# Reading an antibody interface on bacteriohemerythrin

One arginine stood apart at this site on an archaeal bacteriohemerythrin: it lay in a loop, while every other site residue sat in a helix. The binder was an antibody Fv, edited step by step and compared each time with the best design so far, the incumbent. All structures and outcomes were computed predictions, with nothing measured in a laboratory.

Target sequence: MSVRIVEIDEQHKGWLELVNYLYHSMRDGRSQEALALALKEMVDYSNNHFATEERLMKKYHYPHLELHRNEHESFRAKVRGYVENYNKENMVLAMDVVQFMSTWILNHIRTVDKGYSNYLIDKGIIRR

Starting design: VH: EVQLVESGPGLVKPSETLSLTCTVSRFSVSDYAWTWIRQPPGKGLEWIGGISRDGDTLYSSWAKSRVTISVDTSKNQFSLKLSSVTAADTAVYYCARDGSDYDAFGDAIDLWGQGTLVTVSS VL: DIQMTQSPSSLSASVGDRVTITCQSIKSVSLKLLGWYQQKPGKAPKLLIYEASRLQSGVPSRFSGSGSGTDFTLTISSLQPEDFATYYCAGYFIFQRTATFGQGTKVEIK

Co-folded model of the target and the binder:
């Protein structure tokens, strides 16, 4: 699923690889170790990927930048919740995390494709 | 018995395209991720790129503009094309399997070809 | 490409010595996806350790790996004559979708 921006597309593919890692680790009986590593990578993702998207949206004056930032903050809040529960030894089901990661990235790609990528096409910055 | 065999010309002229094929035995090429690595004479290993089971290709940053990796399932082979070669591309080229169930690259390259020397003459 | 640096570049050791080789990355290696390889002259590399610490089948238990993030270590607990070789680390960077080898560490007999 491409949004026609190479840097963003590569980071989205990295997220899908992370989903696959956690899923396969669950099938191998290593879900708690994989969950700890995946949660760390999700935090690292938000520090890098959201900064990349927001920088590009600001550079090209995307009118819905603040709406997109709200989506990023909703993601951060959900991840923070998983991390806090994991650290307090509360139940965190790896399948719940996999479901969240899968649903979030699909909606996120669609949002960027419909919003930001179409905006850049309309401005003549990228091609269809 | 040899399970991965590199083949192709050992001598390539500058500015031309280096083309190598890896023939896979005892495994279906579609069941694993595959990678190419090179080693210039007297130097270390250098990852070129790979192809996942789903056909998605990954390349090192130096390779992206010049390299194509592809799979031919009918011949049970995968291949490397490196365009616009210079003397710096002289190296032993290895084809290899990445044994990760996840299709990650680099950390679990568990089956290697014998390597083939490619010299760029000039 | 992301630079990975091994230390030392070479070392001399005696049979029975404990040998430690380090691998450092300027960016965090993803998910402990770091491998260690042994290469003897004229031969293809051989996988020793994957996922930073997991021993590959058929590899002697004197080899071990540890580390996470940016710093990784290969240890040979009691060096054997067949262990004189060049050793490489390789790491995967999930959000850059790239892999990188370290420059290698040559282990020679004293």
């Amino acid at each position: 699923m491409s949004v026609r921006i190479v840097e963003i597309d590569e980071q989205h593919k990295g997220w899908l690889e992370l989903v696959n890692y956690l899923y396969h680790s669950m099938r191998d009986g290593r879900s708690q170790e994989a969950l700890a590593l995946a949660l760390k990578e999700m935090v690292d993702y938000s520090n890098n990927h959201f900064a990349t998207e927001e920088r590009l949206m600001k550079k090209y004056h995307y009118p819905h930048l603040e709406l997109h930032r709200n989506e990023h903050e909703s993601f951060r809040a959900k991840v923070r919740g998983y991390v806090e529960n994991y650290n307090k030894e509360n139940m965190v089901l790896a399948m719940d995390v996999v479901q969240f990661m899968s649903t979030w990235i699909l909606n996120h790609i669609r949002t960027v494709d419909k919003g930001y990528s179409n905006y850049l096409i309309d401005k003549g910055i990228i091609r269809r | 018995e040899v399970q991965l065999v590199e083949s192709g010309p050992g001598l390539v002229k500058p500015s031309e395209t280096l083309s190598l094929t890896c023939t896979v035995s005892r495994f279906s090429v579609s069941d694993y991720a595959w990678t190419w690595i090179r080693q210039p004479p007297g130097k270390g290993l250098e990852w070129i790129g790979g192809i996942s089971r789903d056909g998605d290709t990954l390349y090192s940053s130096w390779a992206k503009s010049r390299v194509t990796i592809s799979v031919d399932t009918s011949k049970n082979q995968f291949s490397l094309k490196l365009s616009s070669v210079t003397a710096a591309d002289t190296a032993v080229y290895y084809c290899a399997r990445d044994g990760s169930d996840y299709d990650a690259f680099g950390d679990a390259i568990d089956l290697w070809g014998q390597g083939t020397l490619v010299t760029v003459s000039s | 490409d992301i630079q990975m640096t091994q230390s030392p570049s070479s070392l001399s050791a005696s049979v029975g010595d404990r040998v430690t080789i380090t691998c450092q990355s300027i960016k965090s290696v993803s998910l402990k996806l770091l491998g260690w390889y042994q290469q003897k002259p004229g031969k293809a590399p051989k996988l020793l350790i994957y996922e930073a610490s997991r021993l590959q089948s058929g590899v002697p238990s004197r080899f071990s790996g540890s580390g996470s993030g940016t710093d990784f270590t290969l240890t040979i607990s009691s060096l054997q004559p067949e262990d004189f070789a060049t050793y490489y680390c390789a790491g995967y960077f999930i959000f850059q979708r790239t892999a990188t080898f370290g420059q290698g560490t040559k282990v020679e007999i004293k």

The loop arginine was R30. Binder residues are marked heavy or light, and unmarked residues belong to the target. Numbering is sequential along each chain and follows no antibody scheme.

## 1. Light R97A

Light R97, in CDR-L3, lay against E10 and K13 and formed salt bridges with E10 and E17. Replacing it with alanine was predicted to be severely damaging, and the starting design remained the incumbent. The variant could not be placed reliably on the target. The arginine's reach and charge probably outweighed any repulsion from K13.

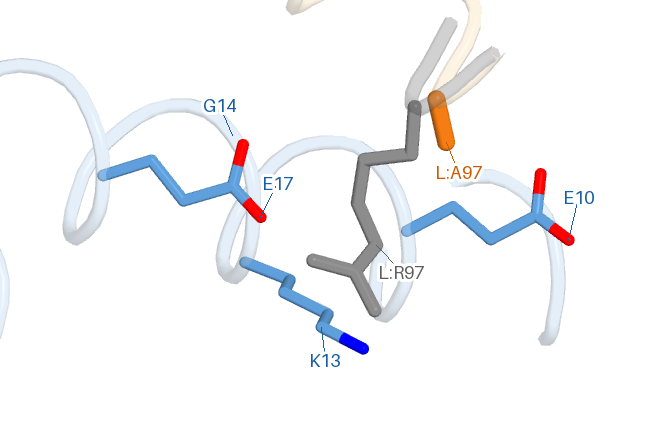
Light R97A beside target E10, K13, G14 and E17, with the old side chain gray, the new one orange and the target residues blue. In every panel, a dashed line is a polar contact in that particular model; some don't hold up in repeat predictions, and the text doesn't count them.

## 2. Heavy S100E and light Y92R

Heavy S100, in CDR-H3, had no lasting contact, while light Y92, in CDR-L3, hydrogen-bonded to E17. The pair was predicted to be tolerated, without a clear gain, and was not kept. Light R92 made a salt bridge with E17, and heavy E100 found no partner. Elsewhere, heavy Y102 left Y21, light I94 left E17, and heavy D56 approached the like-charged E17, although heavy D101 moved away from D28. Gains and losses may have cancelled.

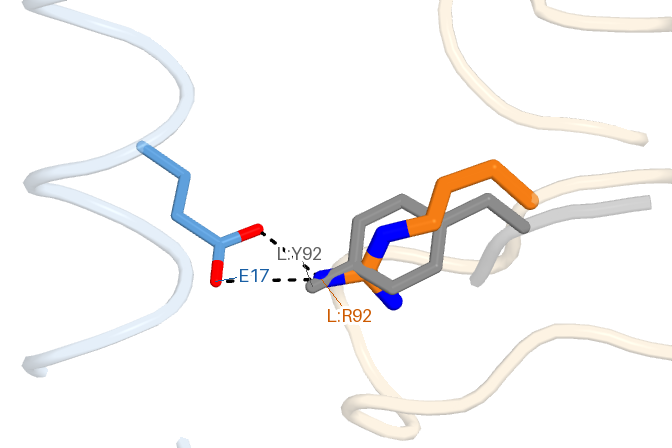
Light Y92R beside target E17.

## 3. Heavy Y102F and light R97T

Heavy Y102, in CDR-H3, rested against Y21, and light R97 bridged E10 and E17. This variant was expected to be a far weaker binder and was dropped. No dependable pose emerged. Given step 1, losing the arginine could have been enough, so the value of the tyrosine hydroxyl stayed unknown.

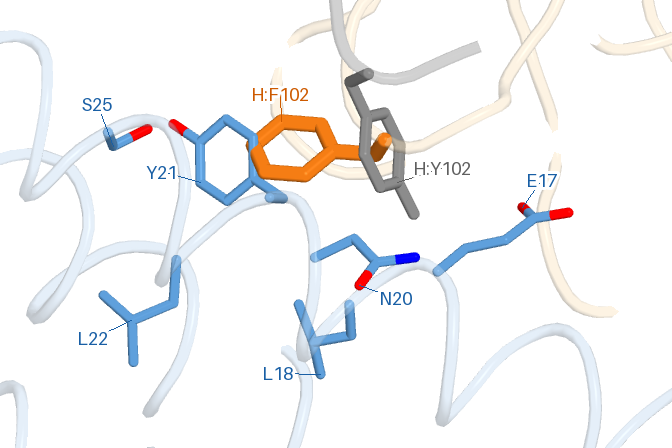
Heavy Y102F, laid onto the earlier design's pose, with target E17, L18, N20, Y21, L22 and S25.

## 4. Light S30G

Light S30, in CDR-L1, only grazed E41. Glycine here was predicted to destabilize the complex greatly, so the serine stayed. The variant's position on the target was uncertain, which so faint a contact did not explain. Glycine may have loosened the loop carrying the neighbouring light L31.

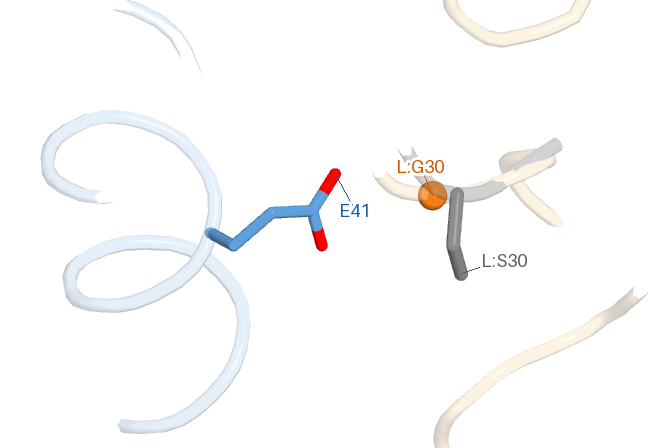
Light S30G beside target E41.

## 5. Light Y92H

Histidine replaced the tyrosine that hydrogen-bonded to E17. The result was expected to be a weaker binder and was set aside. Light H92 still hydrogen-bonded to E17, and heavy D101 gained contact with H24, so the contacts did not account for the decline. The shorter side chain perhaps met the glutamate at a poorer angle.

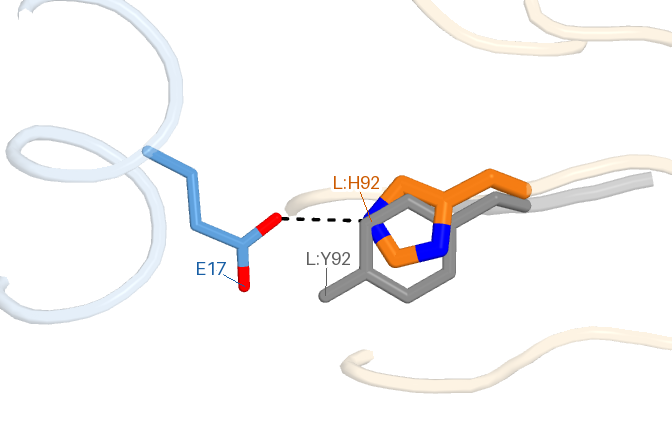
Light Y92H beside target E17.

## 6. Light L31M

Light L31 nestled among L18, Y21, L37 and E41, and its backbone hydrogen-bonded to E41. Methionine was predicted to be highly damaging, and leucine was retained. No trustworthy pose was found. Both residues are hydrophobic, which suggested that this patch needed leucine's particular shape, something a longer, more flexible chain could not supply.

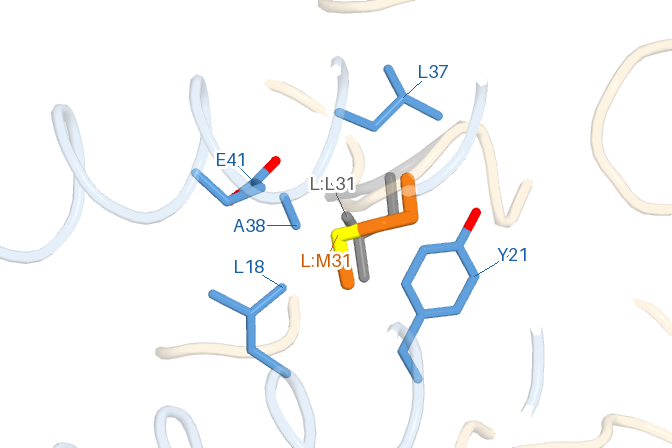
Light L31M among target L18, Y21, L37, A38 and E41.

## 7. Heavy D101K

Heavy D101, in CDR-H3, sat close to D28, one negative charge facing another. Reversing its charge was predicted to be advantageous, and this design became the incumbent. The lysine only brushed H24 and D28 and made no salt bridge. The likely benefit was therefore relief from repulsion.

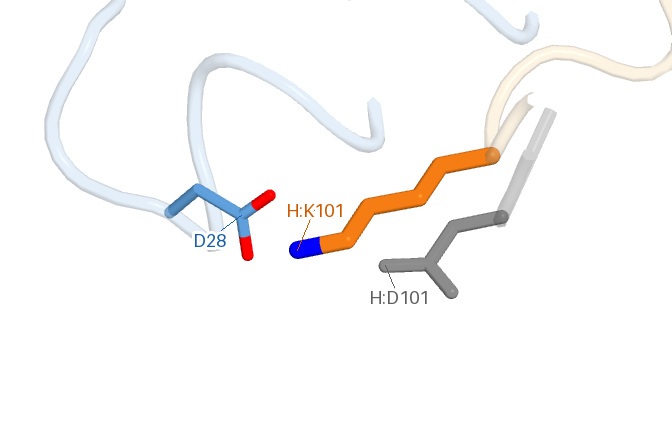
Heavy D101K beside target D28.

## 8. Light I94N

Light I94, in CDR-L3, covered G14, E17 and L18. Asparagine was predicted to destabilize the complex severely and was rejected. It touched G14 and hydrogen-bonded to its backbone, but the pose shifted. Light L31 lost its backbone bond to E41, and light F95 left G14 and W15. Glycine leaves room on a helix face, and a nonpolar side chain that filled this space and reached L18 was apparently worth more than a new hydrogen bond.

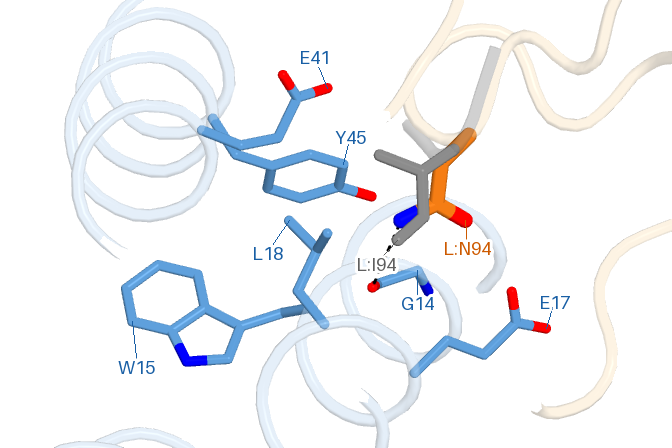
Light I94N with target G14, W15, E17, L18, E41 and Y45.

## 9. Light E51D

Light E51, in CDR-L2, formed a salt bridge with R30. With aspartate, the design was expected to be a much weaker binder, and the incumbent stood. The variant had no reliable placement. Aspartate keeps the charge but is one methylene shorter, so it may have fallen short of the arginine.

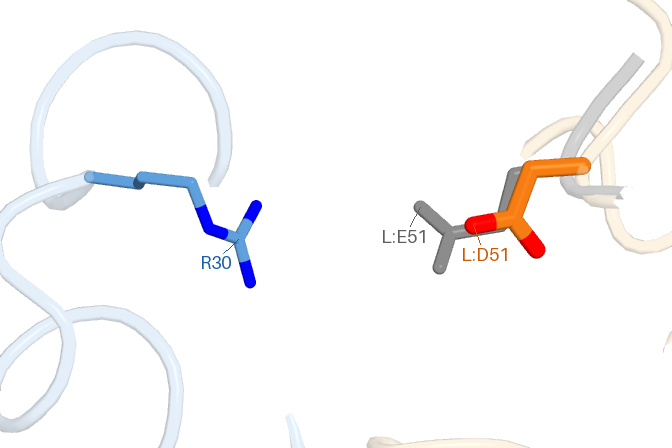
Light E51D beside target R30.

## 10. Heavy D103Y and light L31I

Heavy D103, in CDR-H3, skimmed E17 and N20, while light L31 occupied the patch around L18 and Y21. Together the edits were predicted to be very damaging, and neither was kept. The pose was unresolved. Isoleucine branches nearer the backbone than leucine, so a poor fit would agree with step 6, but the bulky tyrosine could equally have been responsible.

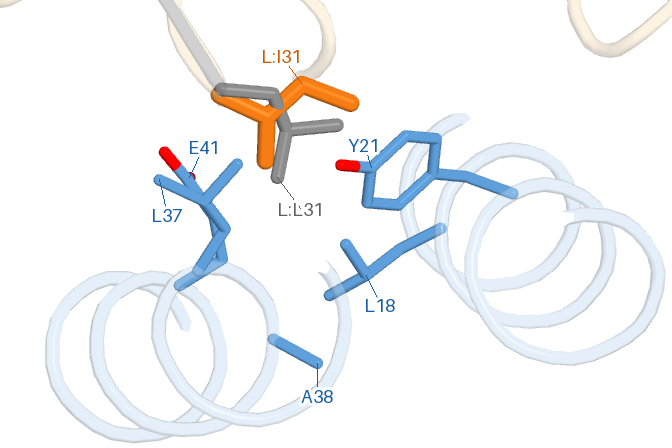
Light L31I among target L18, Y21, L37, A38 and E41.

## 11. Heavy Y102L and light V29R

In the incumbent, heavy Y102 leaned on Y21 and hydrogen-bonded to R30. Light V29, in CDR-L1, made only glancing contact with E41. The pair was predicted to destabilize the complex greatly and was discarded. No convincing pose remained. Leucine lacked the ring and hydroxyl, and arginine might have disturbed CDR-L1, but the effects could not be separated.

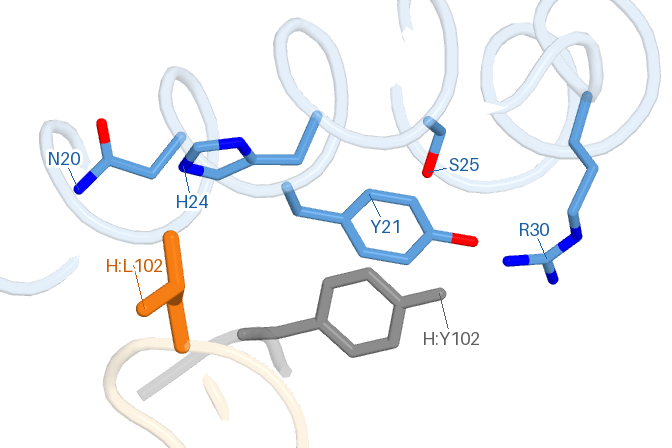
Heavy Y102L, laid onto the earlier design's pose, with target N20, Y21, H24, S25 and R30.

## 12. Heavy D107L

Heavy D107, in CDR-H3, had no persistent contact with the target. The leucine variant was expected to be a stronger binder and took over as the incumbent. Leucine made no lasting contact either, but heavy A104 settled against E17 and light R54 gained a salt bridge with E33. The effect was presumably indirect, through a change in loop shape or less negative charge near an acidic surface.

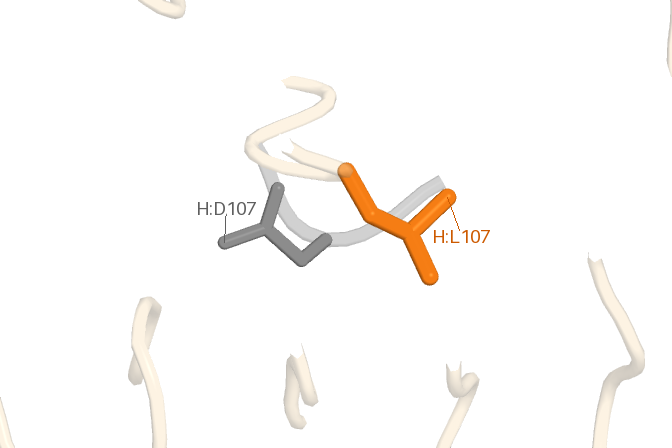
Heavy D107L, with no target residue close enough to be drawn.

## 13. Light R54P and light Q96R

Light R54, in CDR-L2, bridged to E33 but also lay near the like-charged R30. Light Q96, in CDR-L3, had no regular partner. These edits were predicted to be tolerated, leaving the design about level, and the incumbent was unchanged. Proline gave up both the bridge and the repulsion, while light R96 just reached E10. Heavy A104 left E17 as heavy D56 drew near it. Opposing effects may have balanced.

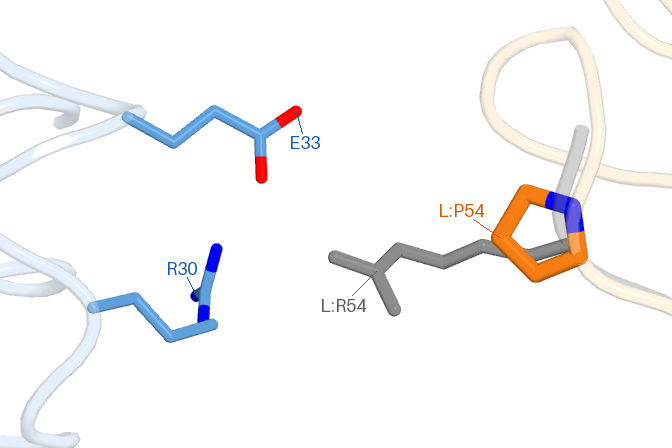
Light R54P beside target R30 and E33.

## 14. Heavy D56Y

Heavy D56, in CDR-H2, had formed a salt bridge with K13 at the start but held no consistent contact in the incumbent. Tyrosine was predicted to be severely damaging and was not adopted. The variant could not be positioned with confidence, and the contacts offered no explanation. The ring may have crowded the interface or altered the loop.

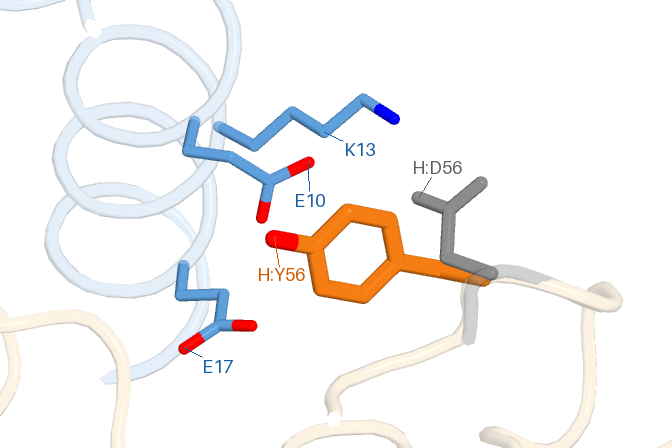
Heavy D56Y, laid onto the earlier design's pose, with target E10, K13 and E17.

## 15. Light Y92R and light Q96E

Light Y92 still hydrogen-bonded to E17, and light Q96 remained unengaged. The combination was predicted to stabilize the complex greatly and became the incumbent. Light R92 formed a salt bridge with E17, while light E96 had no lasting partner. Heavy Y102 gained contact with S25 and D28, hydrogen-bonding to the latter. Meanwhile heavy A104 eased off E17, light L31 left L37, and light R54 lost E33.

The charged pairing and the better-seated tyrosine plausibly contributed. However, light Y92R had brought no gain in step 2, with a different companion edit and background, so neither edit could be credited alone.

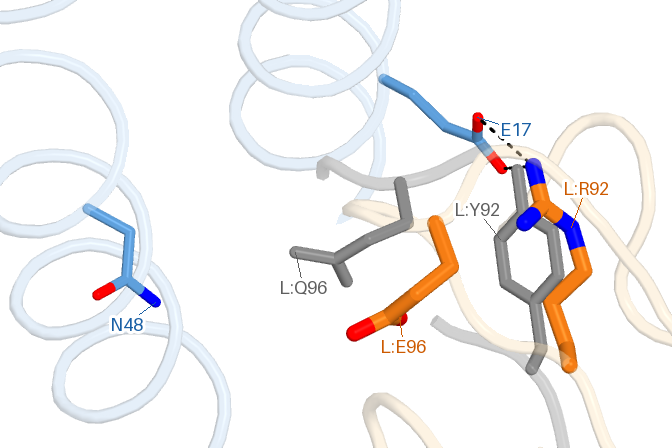
Light Y92R and light Q96E with target E17 and N48.

## 16. Heavy A104Y and light K32V

Heavy A104, in CDR-H3, lightly brushed E17, and light K32, in CDR-L1, lay along L37. This variant was expected to be a far weaker binder, so the incumbent held. Heavy Y104 pressed against E17, but light V32 lost L37. Heavy Y102 abandoned S25 and D28 for N20 and hydrogen bonds to E17. Either the rearranged CDR-H3 or the lost L37 contact could have caused the drop.

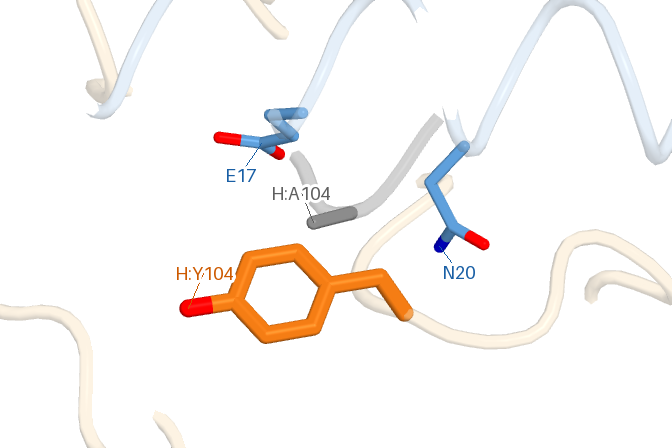
Heavy A104Y with target E17 and N20.

## The resulting design

The best design came from step 15 and carried heavy D101K, heavy D107L, light Y92R and light Q96E. It had a confidently modelled interface and was expected to be a far stronger binder than the starting design.

Final design: VH: EVQLVESGPGLVKPSETLSLTCTVSRFSVSDYAWTWIRQPPGKGLEWIGGISRDGDTLYSSWAKSRVTISVDTSKNQFSLKLSSVTAADTAVYYCARDGSKYDAFGLAIDLWGQGTLVTVSS VL: DIQMTQSPSSLSASVGDRVTITCQSIKSVSLKLLGWYQQKPGKAPKLLIYEASRLQSGVPSRFSGSGSGTDFTLTISSLQPEDFATYYCAGRFIFERTATFGQGTKVEIK

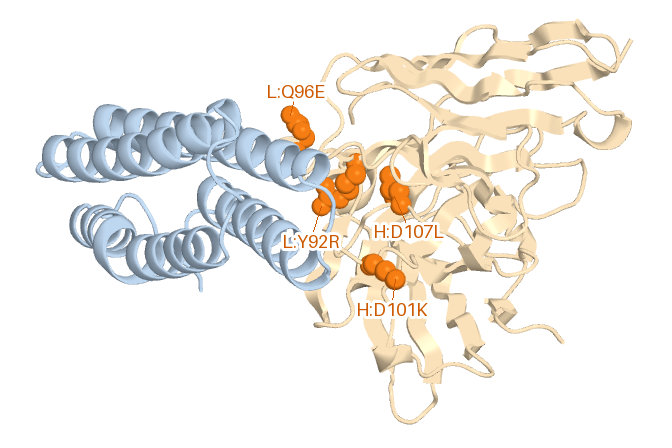
The whole final complex, with the target pale blue, the binder pale orange and side chains that differ from the start as orange spheres.

## What this target wanted

The predictions favored long, positive side chains facing the acidic helix: arginine at light 97 for E10 and E17 and, in the final background, at light 92 for E17. Across the site, R30 called for the reach of glutamate at light 51.

Between these charges, the predictions favored closely fitted nonpolar groups: leucine at light 31 against L18 and Y21, and isoleucine at light 94 over G14 and L18. Light F95 lay against Q11, Y45 and N48, and heavy Y102 spanned Y21 to R30 while hydrogen-bonding to D28. Their roles rested mainly on modelled contacts, since neither was edited alone.

The predictions also favored lysine over aspartate at heavy 101, near D28, and leucine over aspartate at heavy 107. Removing acids was no general rule, as tyrosine at heavy 56 showed. Other changes to avoid were glycine at light 30, histidine at light 92, a polar replacement at light 94, and shortening of the salt-bridging side chains at light 51 and 97. Even swaps that preserved charge or hydrophobicity could be costly when they changed length or shape.